The target is a RidA family protein from Actinomycetes, with the sequence: MSTGAREDHAAPHATRAPHATRVRVTAEPDWYESAGISLGIRVGGLVFTSGQAPVDERGATVGAGDFEAQARRALANLATVLGRAGSGLDRLVKLTVFVTDMAHQDVFARLRAEYYVAPFPAESFVQVAALADPAWLIEIEAIGAVE

The starting design is a 66-residue helical minibinder: SLADRLQAKIDALPPKEREEFLKEAMKKLREIMAAGDPNAENSPEVVALRKAARRVIDQMRREREQ

A model of the two together, with the target as the first chain:
Amino acid sequence: MSTGAREDHAAPHATRAPHATRVRVTAEPDWYESAGISLGIRVGGLVFTSGQAPVDERGATVGAGDFEAQARRALANLATVLGRAGSGLDRLVKLTVFVTDMAHQDVFARLRAEYYVAPFPAESFVQVAALADPAWLIEIEAIGAVE
Amino acid sequence: SLADRLQAKIDALPPKEREEFLKEAMKKLREIMAAGDPNAENSPEVVALRKAARRVIDQMRREREQ
């Protein structure tokens, strides 16, 4: 009598602990709710934000044609999402800043000095061909430490 | 103004108290932003706190460069 083929071998970590519970970051109103995008996700002592566009609480663009106004709003939205997660701009780990025109680099360098606190985050500053709304001159995503 | 009072306080800080001031300013900023209203970024309180934090950071950098 043959003992049949082995059962599915259990990969040592098919259910590996720790499973990092993902917790959605919320706000009221949530300016990305209708788009089906979370403002951020907390997992493993970190928060990962969606790219924060220069929009008001209803999702309407703020500061059309004005890069500095848009950058300040994107940073405000980012600070809000981080704060809701138990993080903050003083707890940034990594940012990626997307712009549609690299000529804005010097303006953003000035804002960086105004908003960032040491230890300064790792950052990429990149020009892209387009953002999801053609009125957006900037979008910022980040990873923050929660503790 | 609130901003003027914070500036005067910063200018009077002994060097050993600057890190503590920064930690408290950042904590207050996190608490304000945790309420979930991005418009708070334009409030006089947040504007003043960010200015104050910047000034302390600049003081600490200058001392390091001397």

The site spans two helical stretches of the target and their neighboring loops. From the binder's second helix, M26 and R30 reach the loop around target D90, while M33 and A34 lie along the target helix between A79 and R84. The third helix sets P38, N39 and E41 near target W31, R73, A76 and Y115. The fourth brings R50, R54 and I57 against the target stretch from A113 to V117. All structures and binding outcomes here are predictions from a modeled interface, and none is measured.

The binder bearing M26→G + R30→I is predicted to fall far short of the starting design, which remains the current lead. Binder M26 ordinarily rests on target D90 and V117, and binder R30 forms a salt bridge with that same aspartate. Glycine removes the packing side chain and isoleucine cannot pair with a carboxylate. No reliable bound arrangement emerges, and either swap could be responsible.

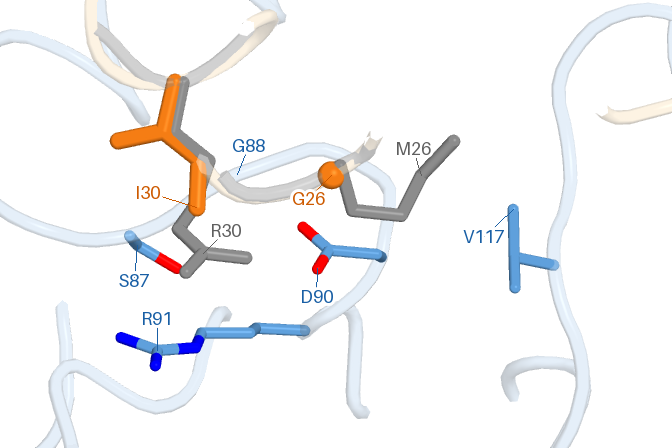
M26→G + R30→I beside target D90, R91 and V117, with old side chains gray, new ones orange and target residues blue. These views use one predicted model apiece and draw its polar contacts as dashes; the text counts only contacts that most of the models share.

If D37→G is engineered into the binder, the target is expected to find it a tighter partner, and this design becomes the current lead. This loop position only grazes target T80, before and after. Nearby, binder A34 gains packing against target R84, while binder M33 gains target A76 and trades its packing on target T80 for a backbone hydrogen bond. Glycine's flexibility may let the adjoining helix settle more closely.

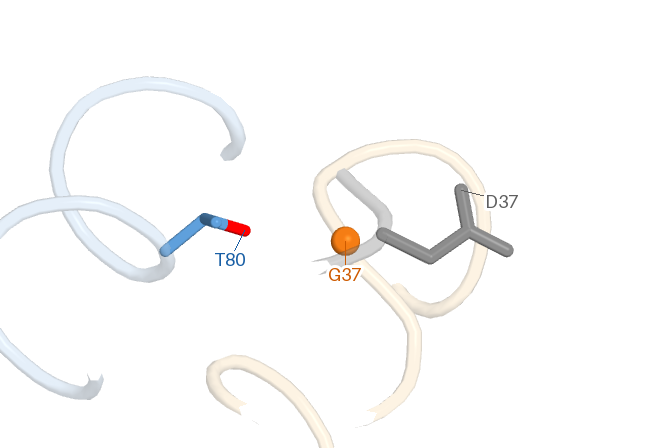
D37→G beside target T80.

Introducing L22→E sharply lowers predicted affinity. Binder L22, in the second helix, makes only glancing contact with target V117, yet the glutamate design cannot be placed with confidence. A charge here may disturb the binder's own hydrophobic packing.

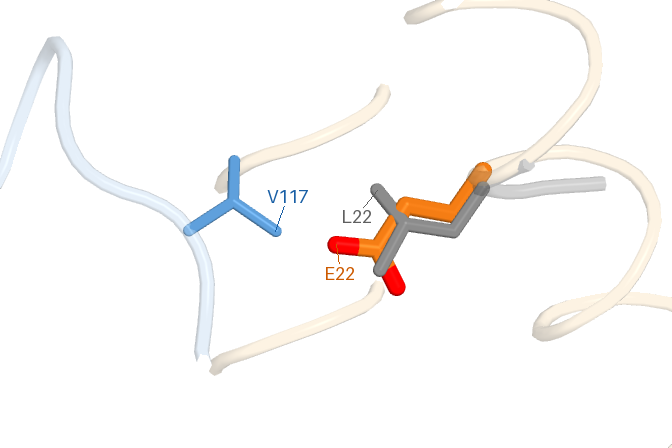
L22→E beside target V117.

The binder bearing R30→K is computed to underperform the current lead by a wide margin. The arginine lies against target G88, D90 and R91 and pairs with the D90 carboxylate, whereas lysine yields no dependable complex. Positive charge alone appears insufficient here.

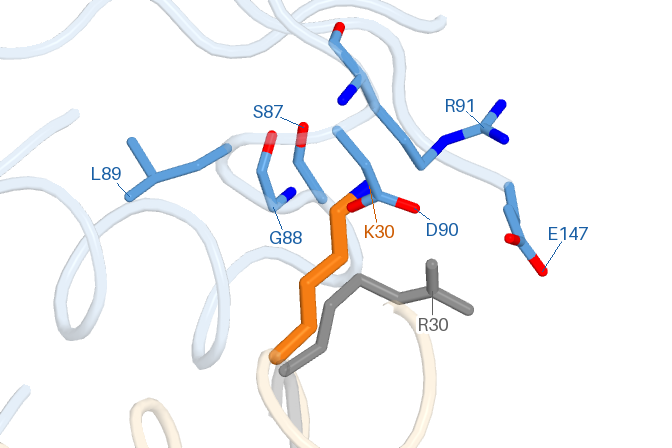
R30→K with the target segment from S87 to R91.

With M26→L + R50→Q built in, the target is predicted to find the binder a much looser partner. In the current lead, M26 touches target D90 and V117, and R50 leans on target Y115. Both replacements have less reach, and the modeled binding mode becomes uncertain, but their effects cannot be separated.

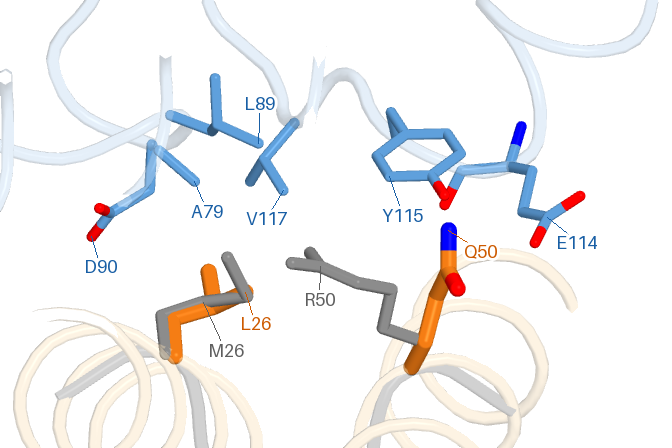
M26→L + R50→Q among target L89, D90, Y115 and V117.

Introducing E41→N greatly reduces modeled affinity and leaves no convincing placement. Binder E41, in the third helix, fits against target A76 and Y115 and hydrogen-bonds to the tyrosine. Asparagine is shorter and neutral, so it may be unable to sustain that bond.

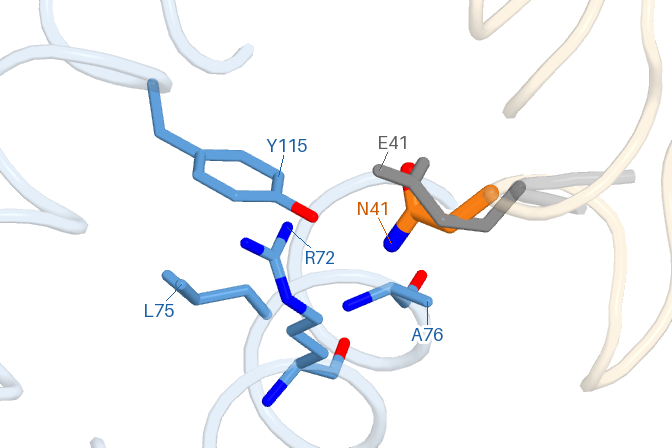
E41→N near target A76 and Y115.

The binder bearing M33→Y is predicted to perform about like the current lead, so methionine stays. Tyrosine covers the same target alanines, A76 and A79, without the backbone hydrogen bond to target T80. Elsewhere, binder I57 gains contact with target V117, and binder R50 approaches the like charge of target R72. The small alanines apparently leave room for a ring.

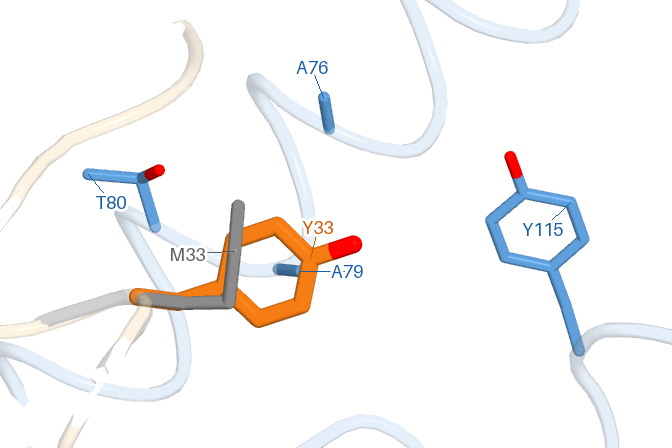
M33→Y beside target A76, A79 and T80.

If M33→L is engineered in, the target is expected to find a far looser partner. Methionine's contacts with target A76, A79 and T80 give way to an uncertain binding mode. Since tyrosine is tolerated, the likely difficulty is leucine's shorter, forked shape.

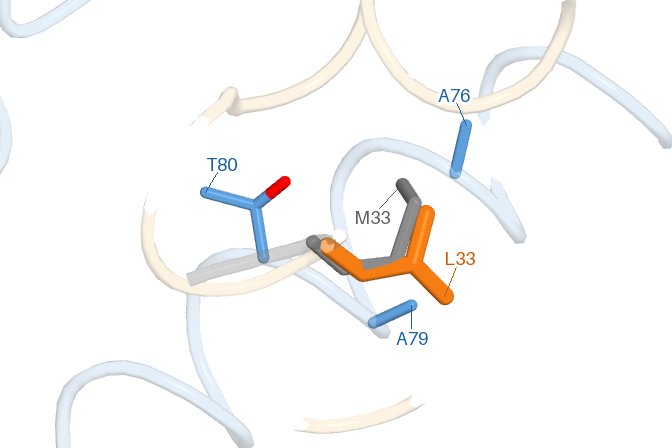
M33→L beside target A76, A79 and T80.

Introducing R50→V lowers predicted affinity steeply, with no well-defined complex. Arginine can lay its long chain and flat, charged tip against an aromatic ring such as target Y115. Valine offers neither feature and is less comfortable in a helix, any of which might matter.

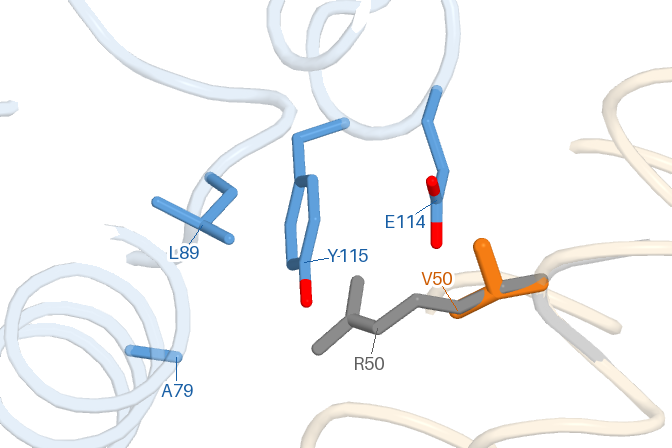
R50→V near target E114 and Y115.

The binder bearing P38→F + R54→V is computed to trail the current lead badly. Binder P38 nestles among target W31, R73, A76, N77 and T80, while binder R54 touches target A113 and hydrogen-bonds to its backbone. The new design has no trustworthy placement. Phenylalanine may crowd the proline's niche, or valine may give up the bond, and the pair does not distinguish these explanations.

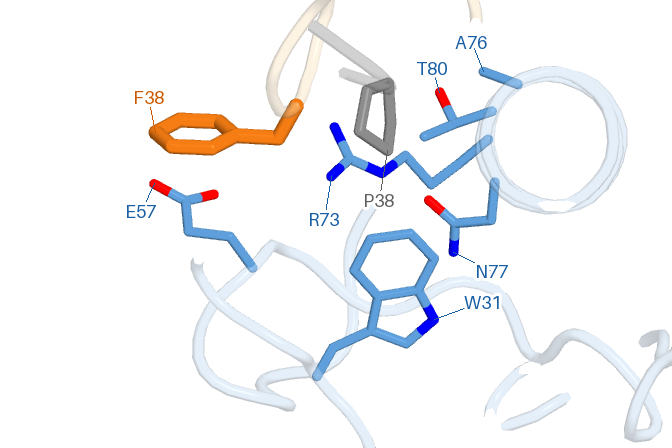
P38→F among target W31, R73, A76, N77 and T80.

With R30→N engineered in, the target is predicted to find the binder a tighter partner, and the swap joins G37 in the current lead. Arginine's salt bridge and its packing against target G88, D90 and R91 are replaced by a hydrogen bond to D90. A compact, neutral amide may satisfy the aspartate without bringing positive charge near target R91, as both arginine and lysine would.

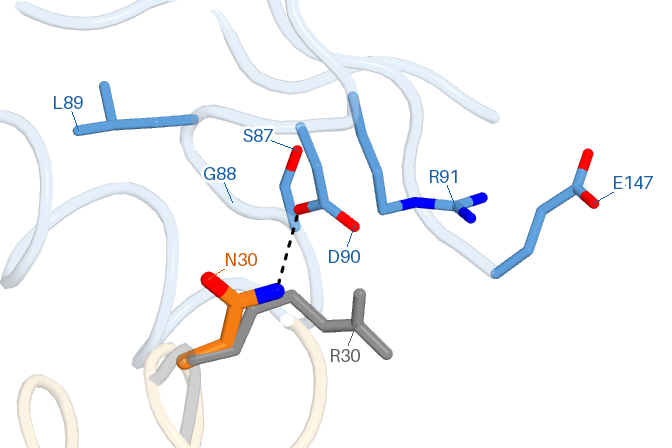
R30→N beside target G88, D90 and R91.

Introducing A53→V + R62→A raises predicted affinity, and both swaps enter the current lead. Neither fourth-helix position previously has a persistent target contact. Binder V53 now brushes target A113, E114 and V117, while binder A62 still has none. Binder M26 also gains target L89, and binder I57 gains target A113. Valine may fill a small gap and alanine may steady the helix, but neither can be credited alone.

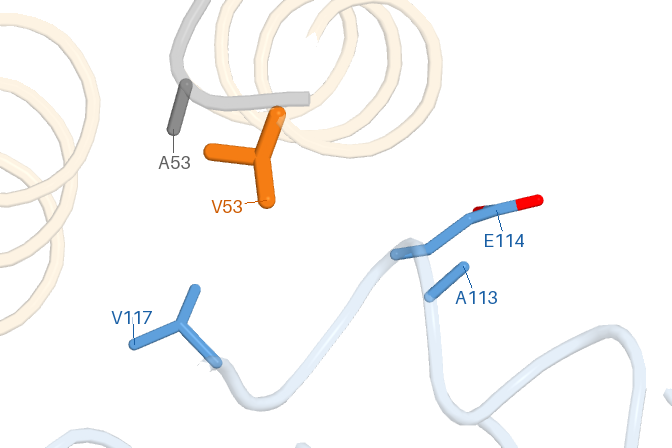
A53→V beside target A113, E114 and V117.

The binder bearing I57→V is expected to roughly match the current lead, which keeps isoleucine. One carbon smaller, valine still meets target A113 but loses target V117. That contact seems to contribute little at this position.

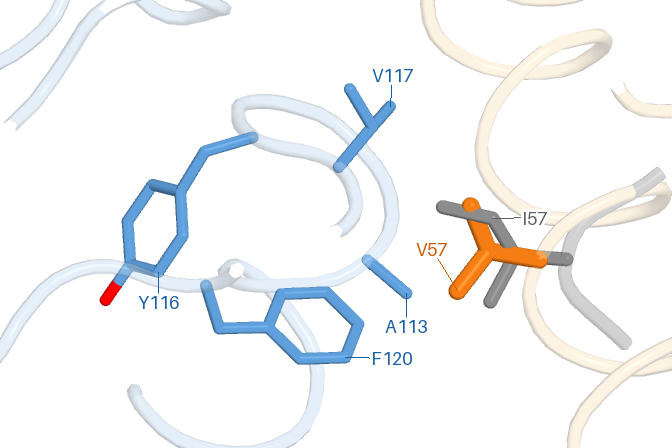
I57→V near target A113 and V117.

If A34→W + N39→Y is engineered in, the target is predicted to find a much looser partner. Binder A34 sits against target G83 and R84, with a backbone hydrogen bond to the latter, and binder N39 hydrogen-bonds to target R73. The aromatic replacements leave no credible bound structure. Crowding is plausible, as is loss of the asparagine's bond, but neither swap is tested alone.

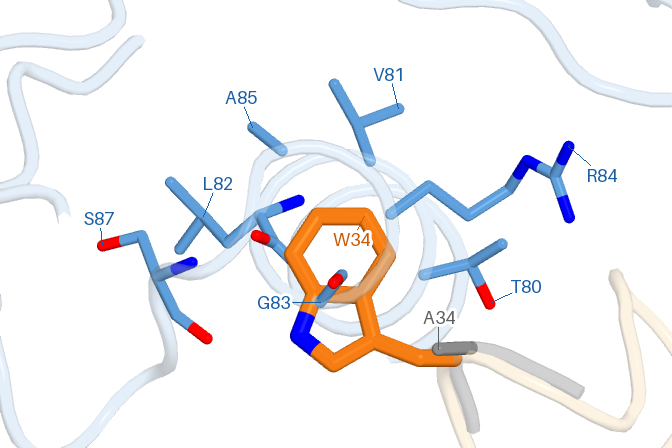
A34→W beside target T80, G83 and R84.

Introducing M26→I greatly lowers computed affinity. The binder shifts, and this side chain moves from target L89, D90 and V117 to target E114, Y115 and V117. Binder N30 and A34 lose their hydrogen bonds, and binder M33 leaves target A79. Binder N30 now touches target L89, while binder R50 bonds to the backbone of target E114 but nears the positive target R72. Methionine's flexible, unbranched chain may keep the second helix in register.

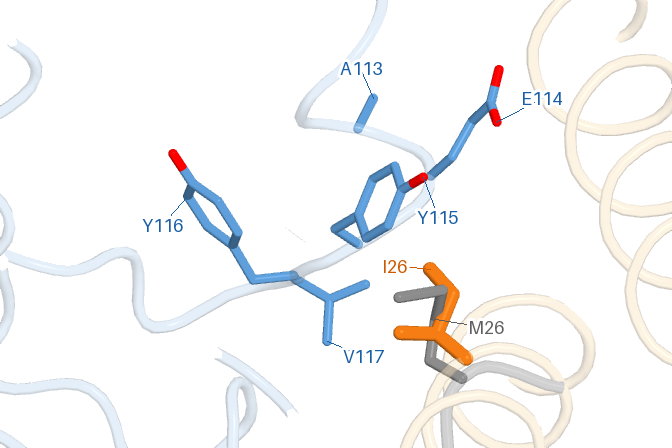
M26→I near target E114, Y115 and V117.

The binder bearing R54→M is predicted to underperform the current lead. Methionine preserves the packing against target A113 and E114, but loses the salt bridge to E114 and the hydrogen bond between the binder's backbone and that of A113. Binder I57 also parts from target A113, suggesting that the fourth helix sits less snugly.

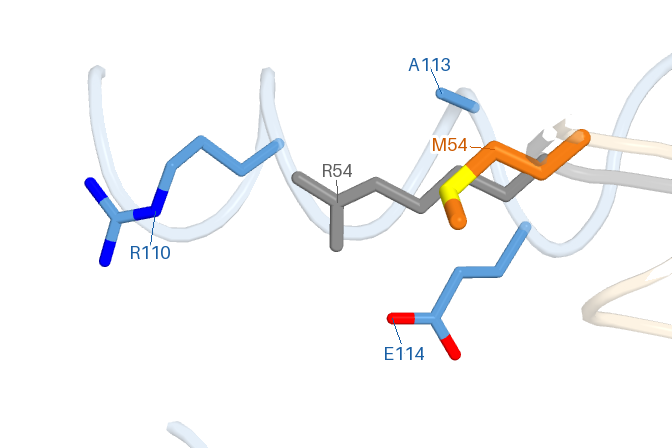
R54→M beside target R110, A113 and E114.

With R50→L built in, the target is expected to find the binder a far looser partner. Leucine still touches target Y115, but binder P38 loses target W31 and A76, and binder A34 loses its backbone bond to target R84. New hydrogen bonds link binder N30 and G37 to target L89 and R73, respectively, and binder E41 meets target R72, apparently without compensating. Hydrophobic contact with the tyrosine seems too little to replace arginine.

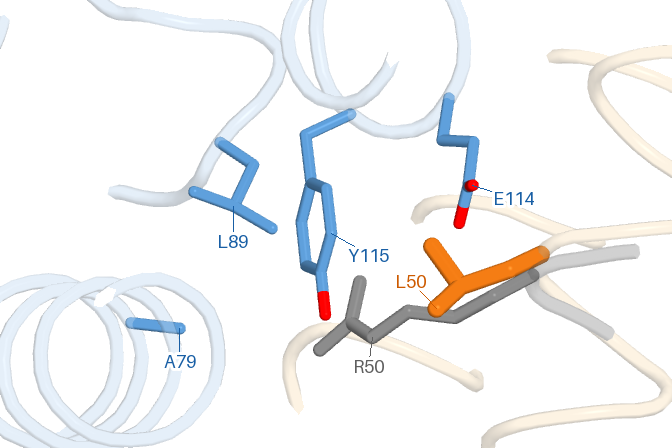
R50→L near target E114 and Y115.

Introducing R54→K leaves predicted affinity about unchanged, and the current lead retains arginine. Lysine keeps the packing on target A113 and E114 and the backbone bond with A113, though not the salt bridge. Set beside methionine, this suggests that the bridge is dispensable and that a long, basic side chain helps maintain the backbone contact.

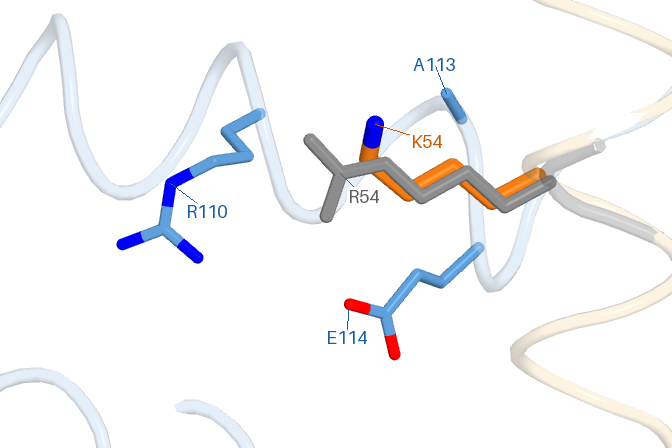
R54→K beside target R110, A113 and E114.

The best design overall carries R30→N + D37→G + A53→V + R62→A. It is predicted to bind far better than the start, with a confidently modeled interface, and its sequence is: SLADRLQAKIDALPPKEREEFLKEAMKKLNEIMAAGGPNAENSPEVVALRKAVRRVIDQMRAEREQ

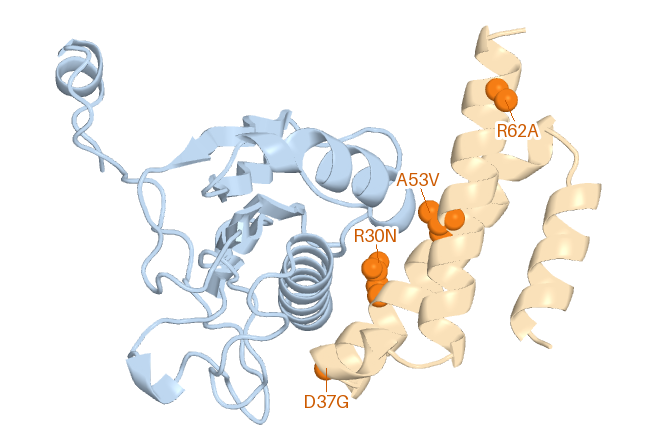
The final complex, with the target pale blue, the binder pale orange and side chains that differ from the start as orange spheres.

The predictions favor a binder whose second helix offers a flexible methionine at 26 to target L89, D90 and V117, and a neutral asparagine at 30 to target D90. Methionine or tyrosine at 33 covers target A76 and A79, and glycine suits the loop at 37. Target Y115 is best served by glutamate at binder position 41 and arginine at 50. Further along the fourth helix, arginine or lysine at 54 and isoleucine or valine at 57 meet target A113. Binder V53 and A62 are favored as a pair, while binder A34, P38 and N39 seem worth keeping, though the evidence comes only from double swaps.

The predictions disfavor glutamate at binder position 22, methionine at 54, and valine or leucine at 50. They also warn against trusting chemical resemblance: isoleucine at 26, lysine at 30, leucine at 33 and asparagine at 41 all look like modest changes, yet each carries a large modeled cost.